# A nanobody interface on ribosomal protein uL29

The nanobody covers a largely helical surface of the large ribosomal subunit protein uL29 from Bacteroidota. This surface mixes small and hydrophobic side chains with charged ones, and it extends to the N-terminus and a loop between helices. All structures and binding changes described here come from computation, and none has been measured experimentally.

Target sequence: MTIKETKEEIRGLDDAALATKIAEQQTALQRLKFSHAISQIENPSSIRDAKRMVARLKTEQTARQIAKSK

Starting nanobody: DVQLVESGGGLVQAGGSLRVSCAASGRTSSIYATGWFRQAPGKEREFVAAINLFLFKTYYADSVKGRFTISRDSAKNTVYLQMNSLKPEDTAVYYCAADLNVENLNPRRPENYNYWGQGTQVTVSS

Here is the predicted structure of the unmutated complex.
Amino acid sequence: MTIKETKEEIRGLDDAALATKIAEQQTALQRLKFSHAISQIENPSSIRDAKRMVARLKTEQTARQIAKSK
Amino acid sequence: DVQLVESGGGLVQAGGSLRVSCAASGRTSSIYATGWFRQAPGKEREFVAAINLFLFKTYYADSVKGRFTISRDSAKNTVYLQMNSLKPEDTAVYYCAADLNVENLNPRRPENYNYWGQGTQVTVSS
Repeated sequence: MTIKETKEEIRGLDDAALATKIAEQQTALQRLKFSHAISQIENPSSIRDAKRMVARLKTEQTARQIAKSK
Repeated sequence: DVQLVESGGGLVQAGGSLRVSCAASGRTSSIYATGWFRQAPGKEREFVAAINLFLFKTYYADSVKGRFTISRDSAKNTVYLQMNSLKPEDTAVYYCAADLNVENLNPRRPENYNYWGQGTQVTVSS
């Protein structure tokens, strides 16, 4: 997926769906980290990619919170 | 549980284009990846393309790279495979599959997919 396509997908989530997606992504990331620590996963760059996705989701959530503080 | 329904198969001339669709229903929020596989008569099922909805990444078999494009419409819970520059060798039943386990990192392995559609026939005539 392109950077533009990813941003559109994230912006299409309402606040509740965004919060749920963040929680799901963080849980899945922890499971992926654990699997890698035990038995070195086939695609270790996937942990880096997953961390980046969590960061992008949280950036959007923070931007929405800032917009609402007015 | 997840149900997958493929559509859009048919007969097309070599060099032509076709788009197949995989509509998902049920527990669609649990799907981490959607893959396309194909099987020609007398051959083993082979990987075609996948989209990982957790990592936001796409994957392609070397034989289709540059010709096929996988995409998603999240509003419709539908994954598409756009097939351009079709060759007779692309003739097969095309299956979509859903992977619900984030720990399955190899999108090319059919064993890693939990749910499968019934397939759609694509026939490319010369």

Residues are numbered sequentially along each chain, without an antibody numbering scheme. In the starting model, the binder's CDR2 places Phe54, Leu55 and Phe56 against the target, while CDR1 and CDR3 meet it around target Ala28. Binder Lys57, Arg72 and Glu103 form salt bridges with target Asp49, Glu9 and Arg31, respectively. Each step mutates the parent, meaning the best design so far, and is compared with it. Mutations always refer to the binder.

## The CDR2 and CDR3 contact surface

Step 1 combines F54W in CDR2 with E103D, L105F and N106Q in CDR3, and is expected to reduce affinity. In the parent, Phe54 lies against target Gln25, Ala28, Leu32 and Ala50, Glu103 pairs with Arg31, and Leu105 contacts Leu32, Ile41 and Ser46. Larger rings may crowd these sites, and aspartate has a shorter reach. The variant cannot be placed reliably on the target, however, so the cause is uncertain.

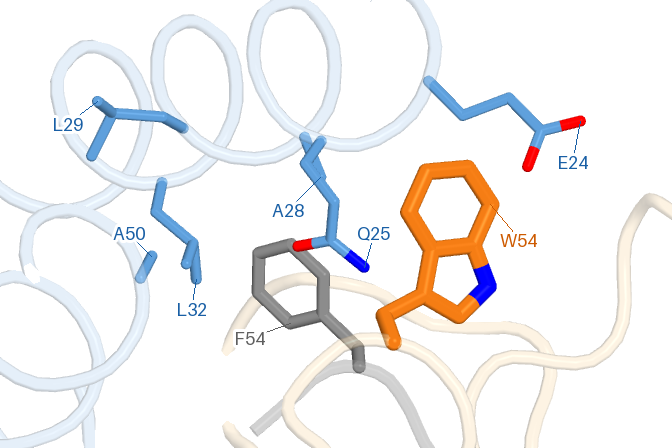
F54W near target Gln25, Ala28, Leu32 and Ala50, with the old side chain in gray, the new one in orange and target residues in blue. Throughout, dashed lines are the polar contacts of just the one model drawn; the text follows the consensus of the predictions, so the two can differ.

Step 2, E103F, leaves predicted affinity about the same. The glutamate's salt bridge to target Arg31 and hydrogen bond to Ser35 give way to a ring resting against Arg31. That packing may offset the lost polar contacts. The parent keeps Glu103.

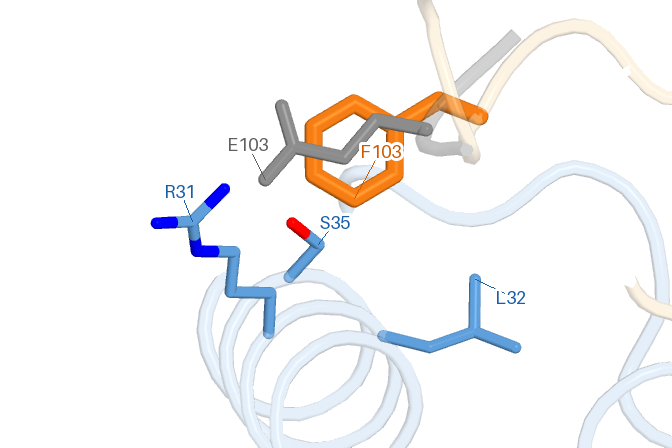
E103F beside target Arg31, Leu32 and Ser35.

In step 3, L53V, F56D, V102A and L105E together give a predicted loss. Binder Phe56 normally sits among target Met1, Thr6, Glu9, Lys21 and Met53. Aspartate there would remove a broad hydrophobic surface and bring negative charge near Glu9. This is a plausible cause, but the variant has no dependable binding mode and the other mutations may contribute.

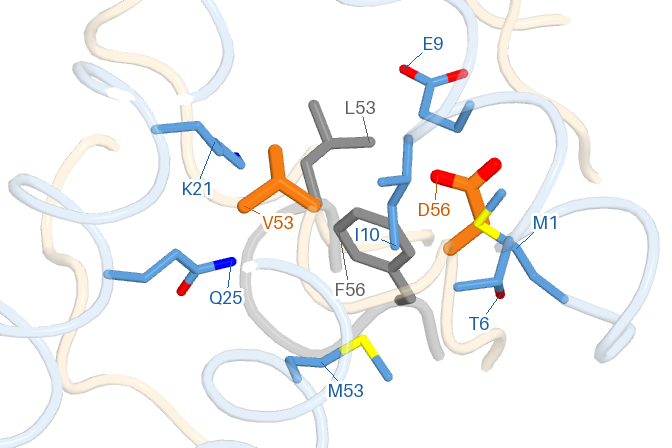
F56D and L53V overlaid on the parent's pose, near target Met1, Glu9, Lys21, Gln25 and Met53.

Step 4 introduces F54W, K57R, D99N and N101E, and is expected to lower affinity. The model no longer settles on a clear complex. Arginine could in principle preserve the Lys57 salt bridge to target Asp49, and CDR3 residues 99 and 101 have no stable target contacts in the parent. Suspicion falls on the bulky Trp54, shared with step 1, although it is never tested alone.

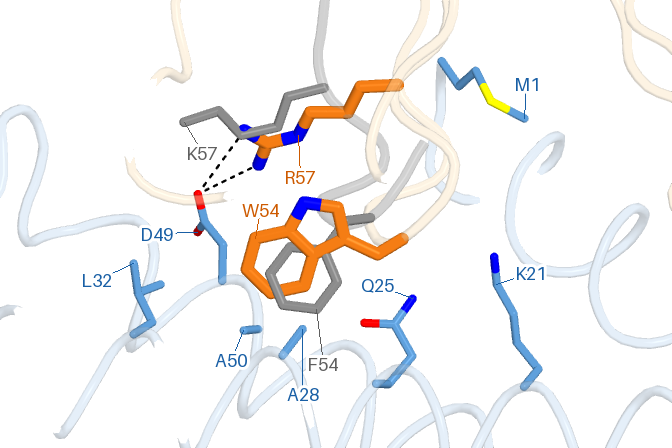
F54W and K57R near target Gln25, Ala28, Leu32, Asp49 and Ala50.

Step 5, comprising L55E, K57V, V102L and E103Y, brings a predicted loss and an uncertain placement. In the parent, Leu55 rests on target Ser46, Asp49 and Ala50. The mutations put an acid beside Asp49 while removing the lysine that pairs with it, which probably makes this patch electrostatically unfavorable. The Glu103 salt bridge is given up as well.

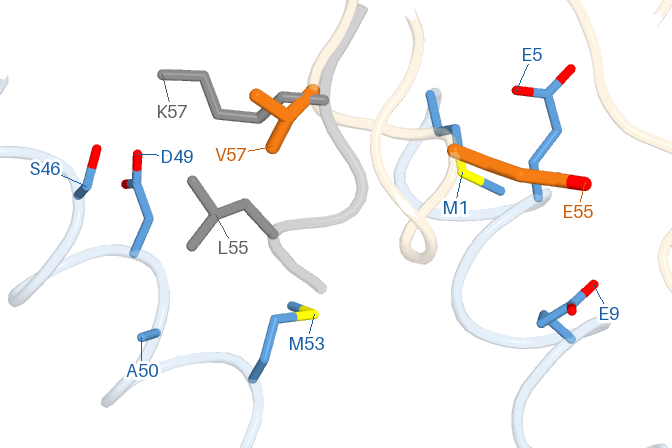
L55E and K57V overlaid on the parent's pose, near target Ser46, Asp49, Ala50 and Met53.

For step 6, F54H, F56Y, T58W and E103Y are expected to reduce affinity. Both CDR2 phenylalanines become more polar, and a large indole replaces Thr58, which only grazes target Met1. Poorer hydrophobic packing is one possible explanation, but the modelled complex is too uncertain to show it.

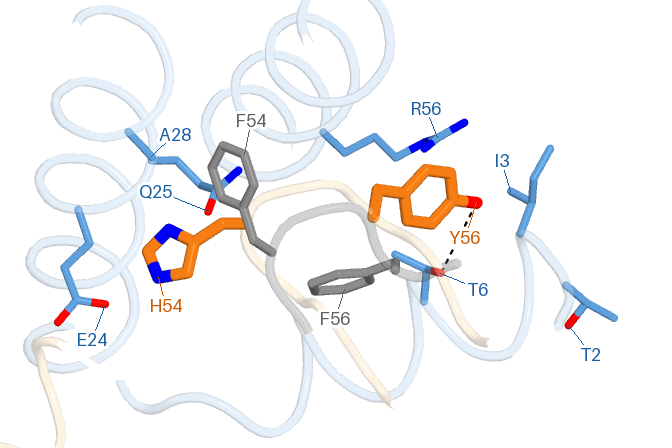
F56Y and F54H with target Thr2, Ile3, Thr6, Glu24, Gln25, Ala28 and Arg56.

Step 7 joins Y32V in CDR1 with I51V, L55F and E103Q, for a predicted loss. It shrinks the side chain facing target Ala28, enlarges the one against Ser46 and Ala50, and removes the charge opposite Arg31. No reliable binding geometry emerges, and these effects cannot be separated.

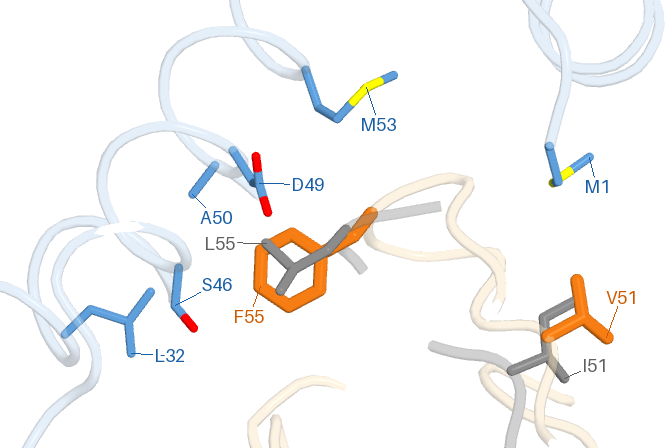
L55F and I51V near target Met1, Ser46, Asp49, Ala50 and Met53.

In step 8, L55R, F56H, T58V and L105F are expected to weaken binding. Although arginine might seem suited to the neighborhood of target Asp49, it replaces a compact hydrophobic side chain, and histidine makes the adjacent Phe56 site more polar too. The variant's position on the target is unresolved, so this reading is tentative.

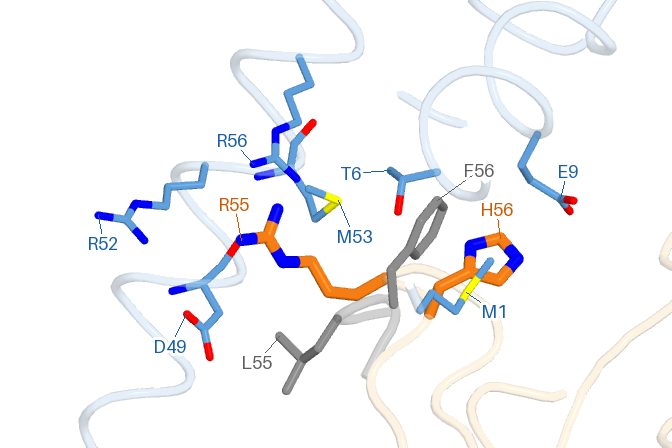
L55R and F56H overlaid on the parent's pose, near target Met1, Glu9, Asp49, Arg52 and Met53.

Step 9 makes the single mutation L55T, which is expected to reduce affinity. This change alone leaves the model without a credible complex. Threonine is shorter and more polar than leucine, and probably cannot cover target Ser46, Asp49 and Ala50 as well. Together with the earlier variants, this suggests that both shape and hydrophobicity matter at position 55. The starting design remains the parent.

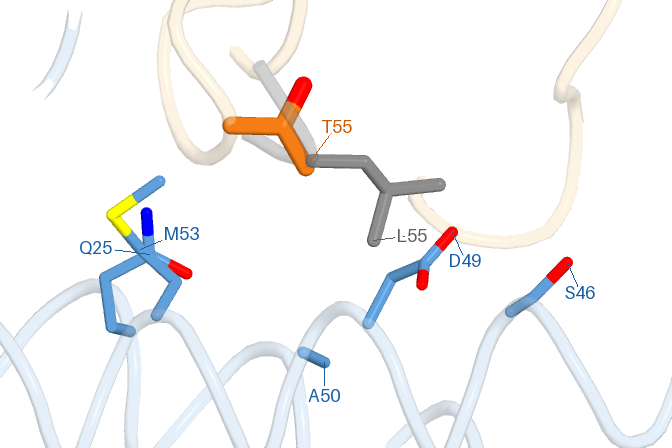
L55T near target Ser46, Asp49, Ala50 and Met53.

## The target's N-terminus and interhelical loop

Step 10, I51L in CDR2, is expected to enhance affinity. Ile51 only brushes target Met1, whereas leucine packs against it, and binder Thr58 now does so too. Moving the side-chain branch one carbon outward seems to improve the fit around the methionine. This variant becomes the parent.

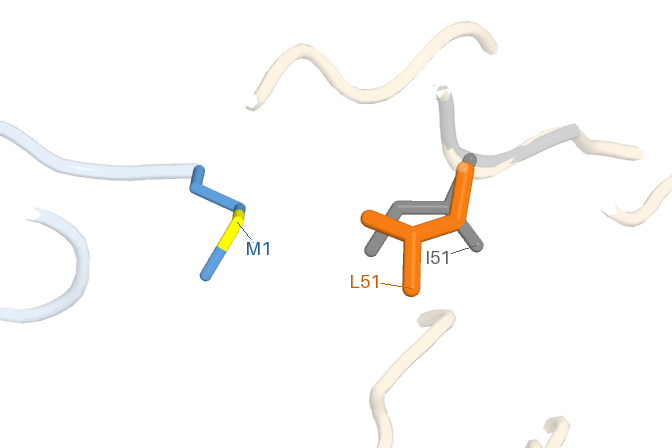
I51L beside target Met1.

With L105Q in CDR3, step 11 yields a predicted gain. The parent's leucine contacts target Leu32, Ile41 and Ser46 and has a backbone hydrogen bond to Asn43. Glutamine keeps the Ile41 contact, lies against Glu42 and forms a hydrogen bond with Ser46. Its amide appears better suited to this partly polar loop region, despite the other contacts being lost. Gln105 is carried forward.

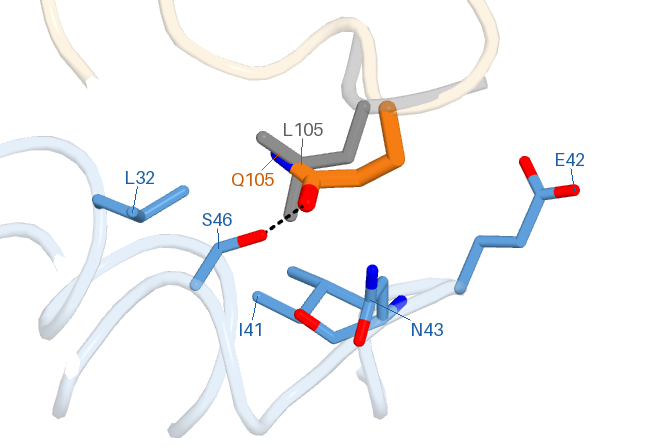
L105Q among target Leu32, Ile41, Glu42, Asn43 and Ser46.

Step 12, N106A, produces a predicted loss. Asn106 only skims target Glu42, and alanine makes similarly faint contact with Glu42 and Asn43. The neighboring binder Gln105 trades packing on Glu42 for packing on Ser46. These small shifts do not clearly explain the result, and the asparagine stays.

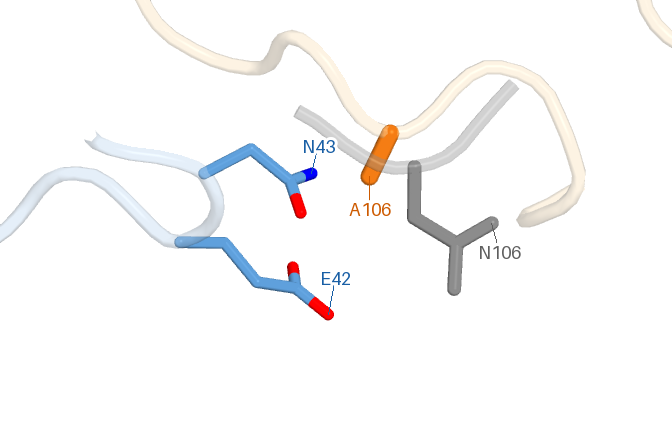
N106A near target Glu42 and Asn43.

## The helix around target Ala28

In step 13, Y32L has no clear effect on predicted affinity. Tyr32 in CDR1 rests on target Ala28, while leucine makes no lasting contact. Binder Leu55 also loses its packing on Asp49, and Phe56 its backbone hydrogen bond with Met1. The tyrosine's contact thus appears dispensable, though the parent is unchanged.

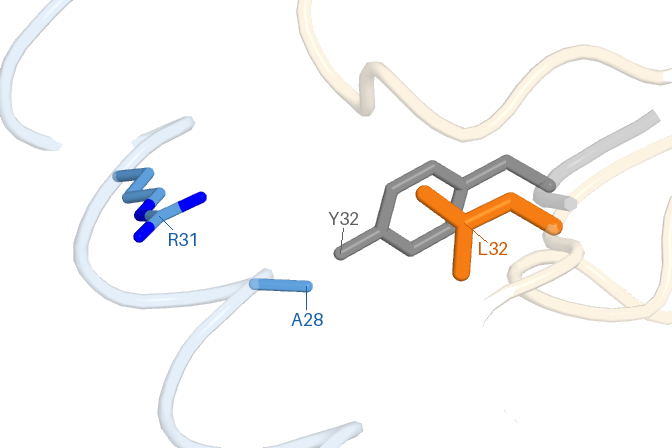
Y32L near target Ala28 and Arg31.

Step 14, V102P in CDR3, is predicted to be neutral. Valine contacts target Ala28 and Arg31, and proline retains only Ala28. Elsewhere, binder Glu103 gains packing on Arg31 and Leu53 on Met1, while the Phe56 backbone bond to Met1 disappears. These changes may balance out, and the mutation is not adopted at this step.

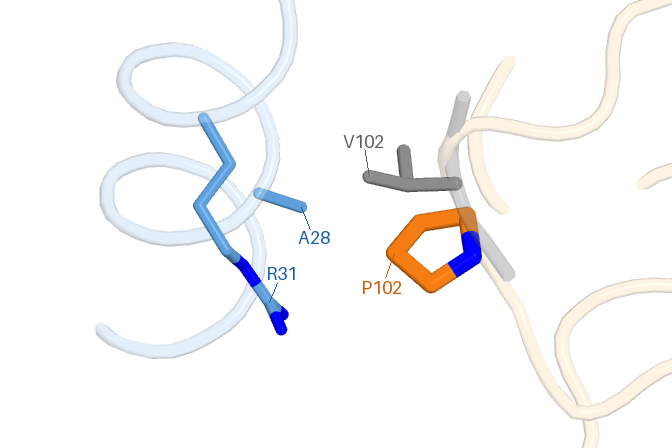
V102P near target Ala28 and Arg31.

## The acidic patches and adjoining loop positions

Step 15 combines Y32L, L51W, N52D and K57R, and is expected to enhance affinity greatly. Trp51 extends the contact with target Met1 to Glu5 and Glu9, and forms a hydrogen bond with Glu9. Arg57 preserves the salt bridge to Asp49, while binder Leu32 and Asp52 touch the target only lightly. Binder Ser30 gains a hydrogen bond to Glu24, and Gln105 trades Glu42 for target Leu32. The Phe56 backbone bond to Met1 is lost. No single mutation can be credited, and all four enter the parent.

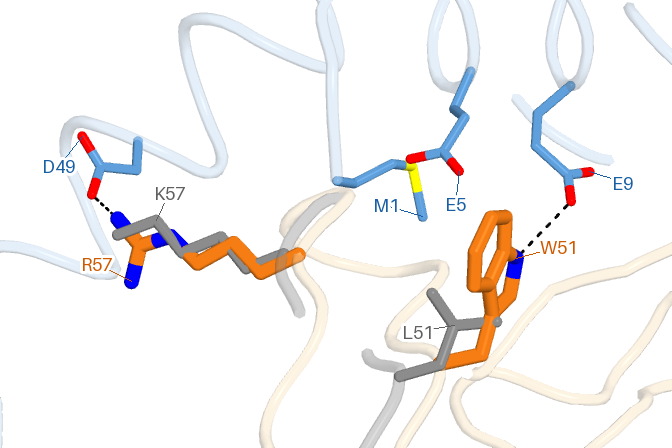
L51W and K57R near target Met1, Glu5, Glu9 and Asp49.

In step 16, S30K, D99N, V102P and P110E give a predicted gain. Lys30 in CDR1 replaces the serine's hydrogen bond to target Glu24 with a salt bridge. Pro102 covers Arg31 as well as Ala28, binder Glu103 regains its salt bridge to Arg31, and Gln105 engages Asn43. Framework Arg72 loses packing on Glu9, and residues 99 and 110 still make no stable target contact. Better charge pairing is a plausible explanation, though no mutation is isolated here. The whole set is carried forward.

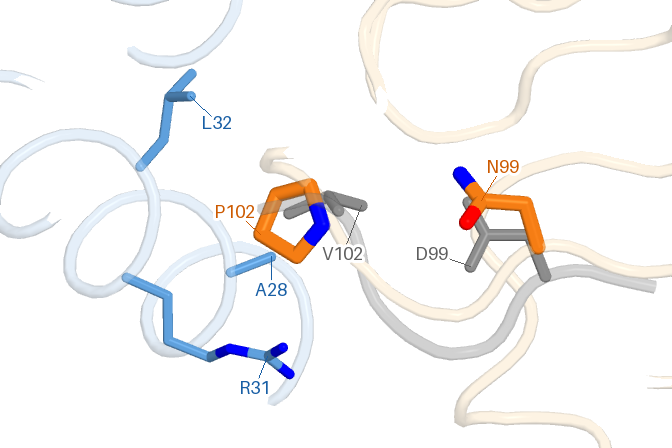
V102P and D99N near target Ala28, Arg31 and Leu32.

Step 17 applies L32F, L53Q, L55I and P102T, with a large predicted loss. In the parent, binder Leu32 and Pro102 both contact target Ala28, while Leu53 lies against Glu9 and has a backbone hydrogen bond to Lys21. Isoleucine at 55 branches close to the backbone, as threonine does, and may fit poorly. With no trustworthy complex for the variant, any of the mutations could be responsible.

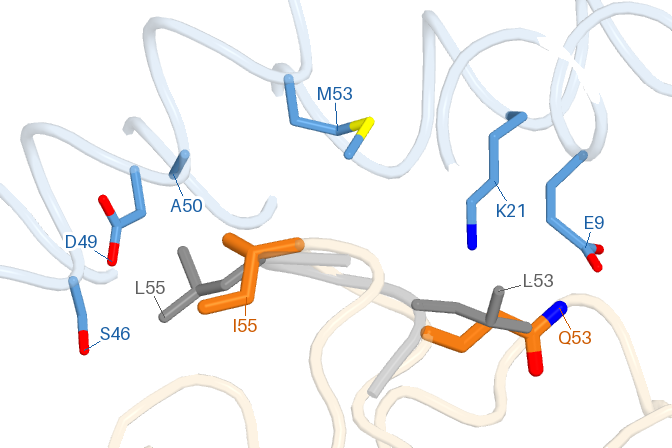
L55I and L53Q near target Glu9, Lys21, Ser46, Asp49 and Ala50.

L53P alone, in step 18, is expected to reduce affinity sharply. The leucine's contacts with target Glu9 and Lys21 give way to an ill-defined complex. Proline offers less reach and restricts the backbone, so it may distort the turn that presents binder Phe54, Leu55 and Phe56.

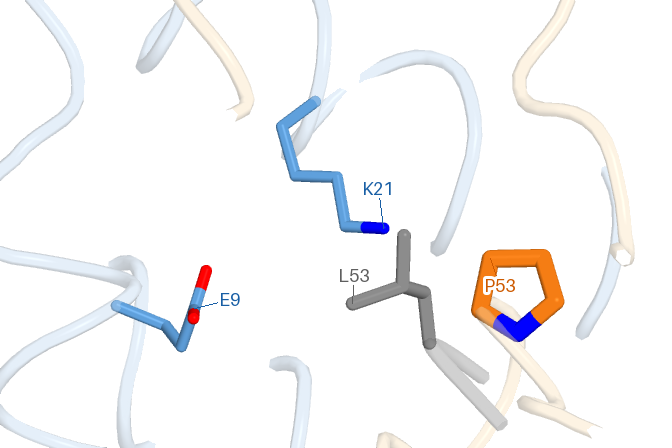
L53P near target Glu9 and Lys21.

Step 19, W51I, leaves predicted affinity essentially unchanged. Isoleucine keeps the packing on target Met1 but gives up Glu5 and Glu9, and binder Thr58 loses its hydrogen bond to the Met1 backbone. The indole's extra contacts therefore seem unnecessary in this background, which cautions against attributing step 15 to tryptophan alone. The parent retains Trp51.

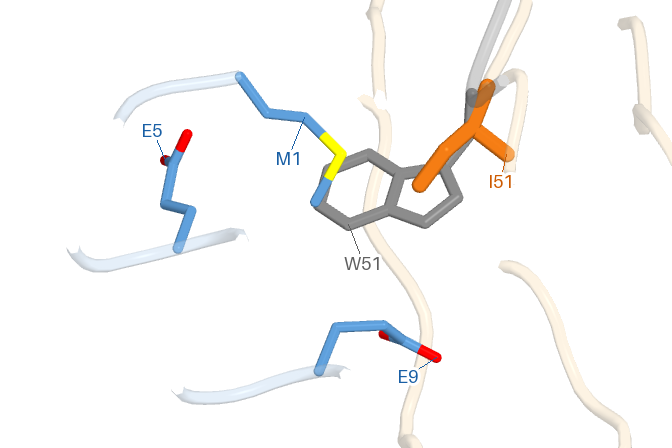
W51I near target Met1, Glu5 and Glu9.

## The interface as a whole

The best design comes from step 16. It has a confidently modelled interface and a large predicted gain over the start, from which it differs by S30K, Y32L, I51W, N52D, K57R, D99N, V102P, L105Q and P110E.

Final nanobody: DVQLVESGGGLVQAGGSLRVSCAASGRTSKILATGWFRQAPGKEREFVAAWDLFLFRTYYADSVKGRFTISRDSAKNTVYLQMNSLKPEDTAVYYCAANLNPENQNPRREENYNYWGQGTQVTVSS

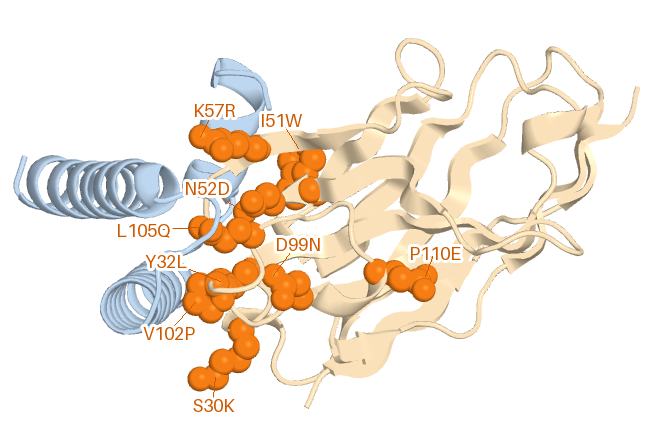
The final complex, with the target in pale blue, the binder in pale orange and side chains that differ from the start as orange spheres.

The predictions favor a hydrophobic CDR2 core: Leu53 against target Glu9, Phe54 over the Gln25 to Leu32 stretch and Ala50, Leu55 against Ser46, Asp49 and Ala50, and Phe56 between the N-terminal region and Met53. The evidence is most direct for the leucines, since the phenylalanines are changed only in combinations. Position 51 suits a hydrophobic side chain that reaches Met1, without needing to be large.

Around this core, the favored design sets binder Lys30, Arg57 and Arg72 against target Glu24, Asp49 and Glu9. Target Arg31 accepts either glutamate or phenylalanine at position 103, and Ala28 is compatible with valine or proline at 102. The target loop from Ile41 toward Ser46 favors hydrogen-bonding glutamine at 105, with asparagine preferred over alanine at 106.

The predictions argue against proline at 53 and threonine at 55 and, less directly, against charge, added polarity or extra bulk at positions 54 to 56.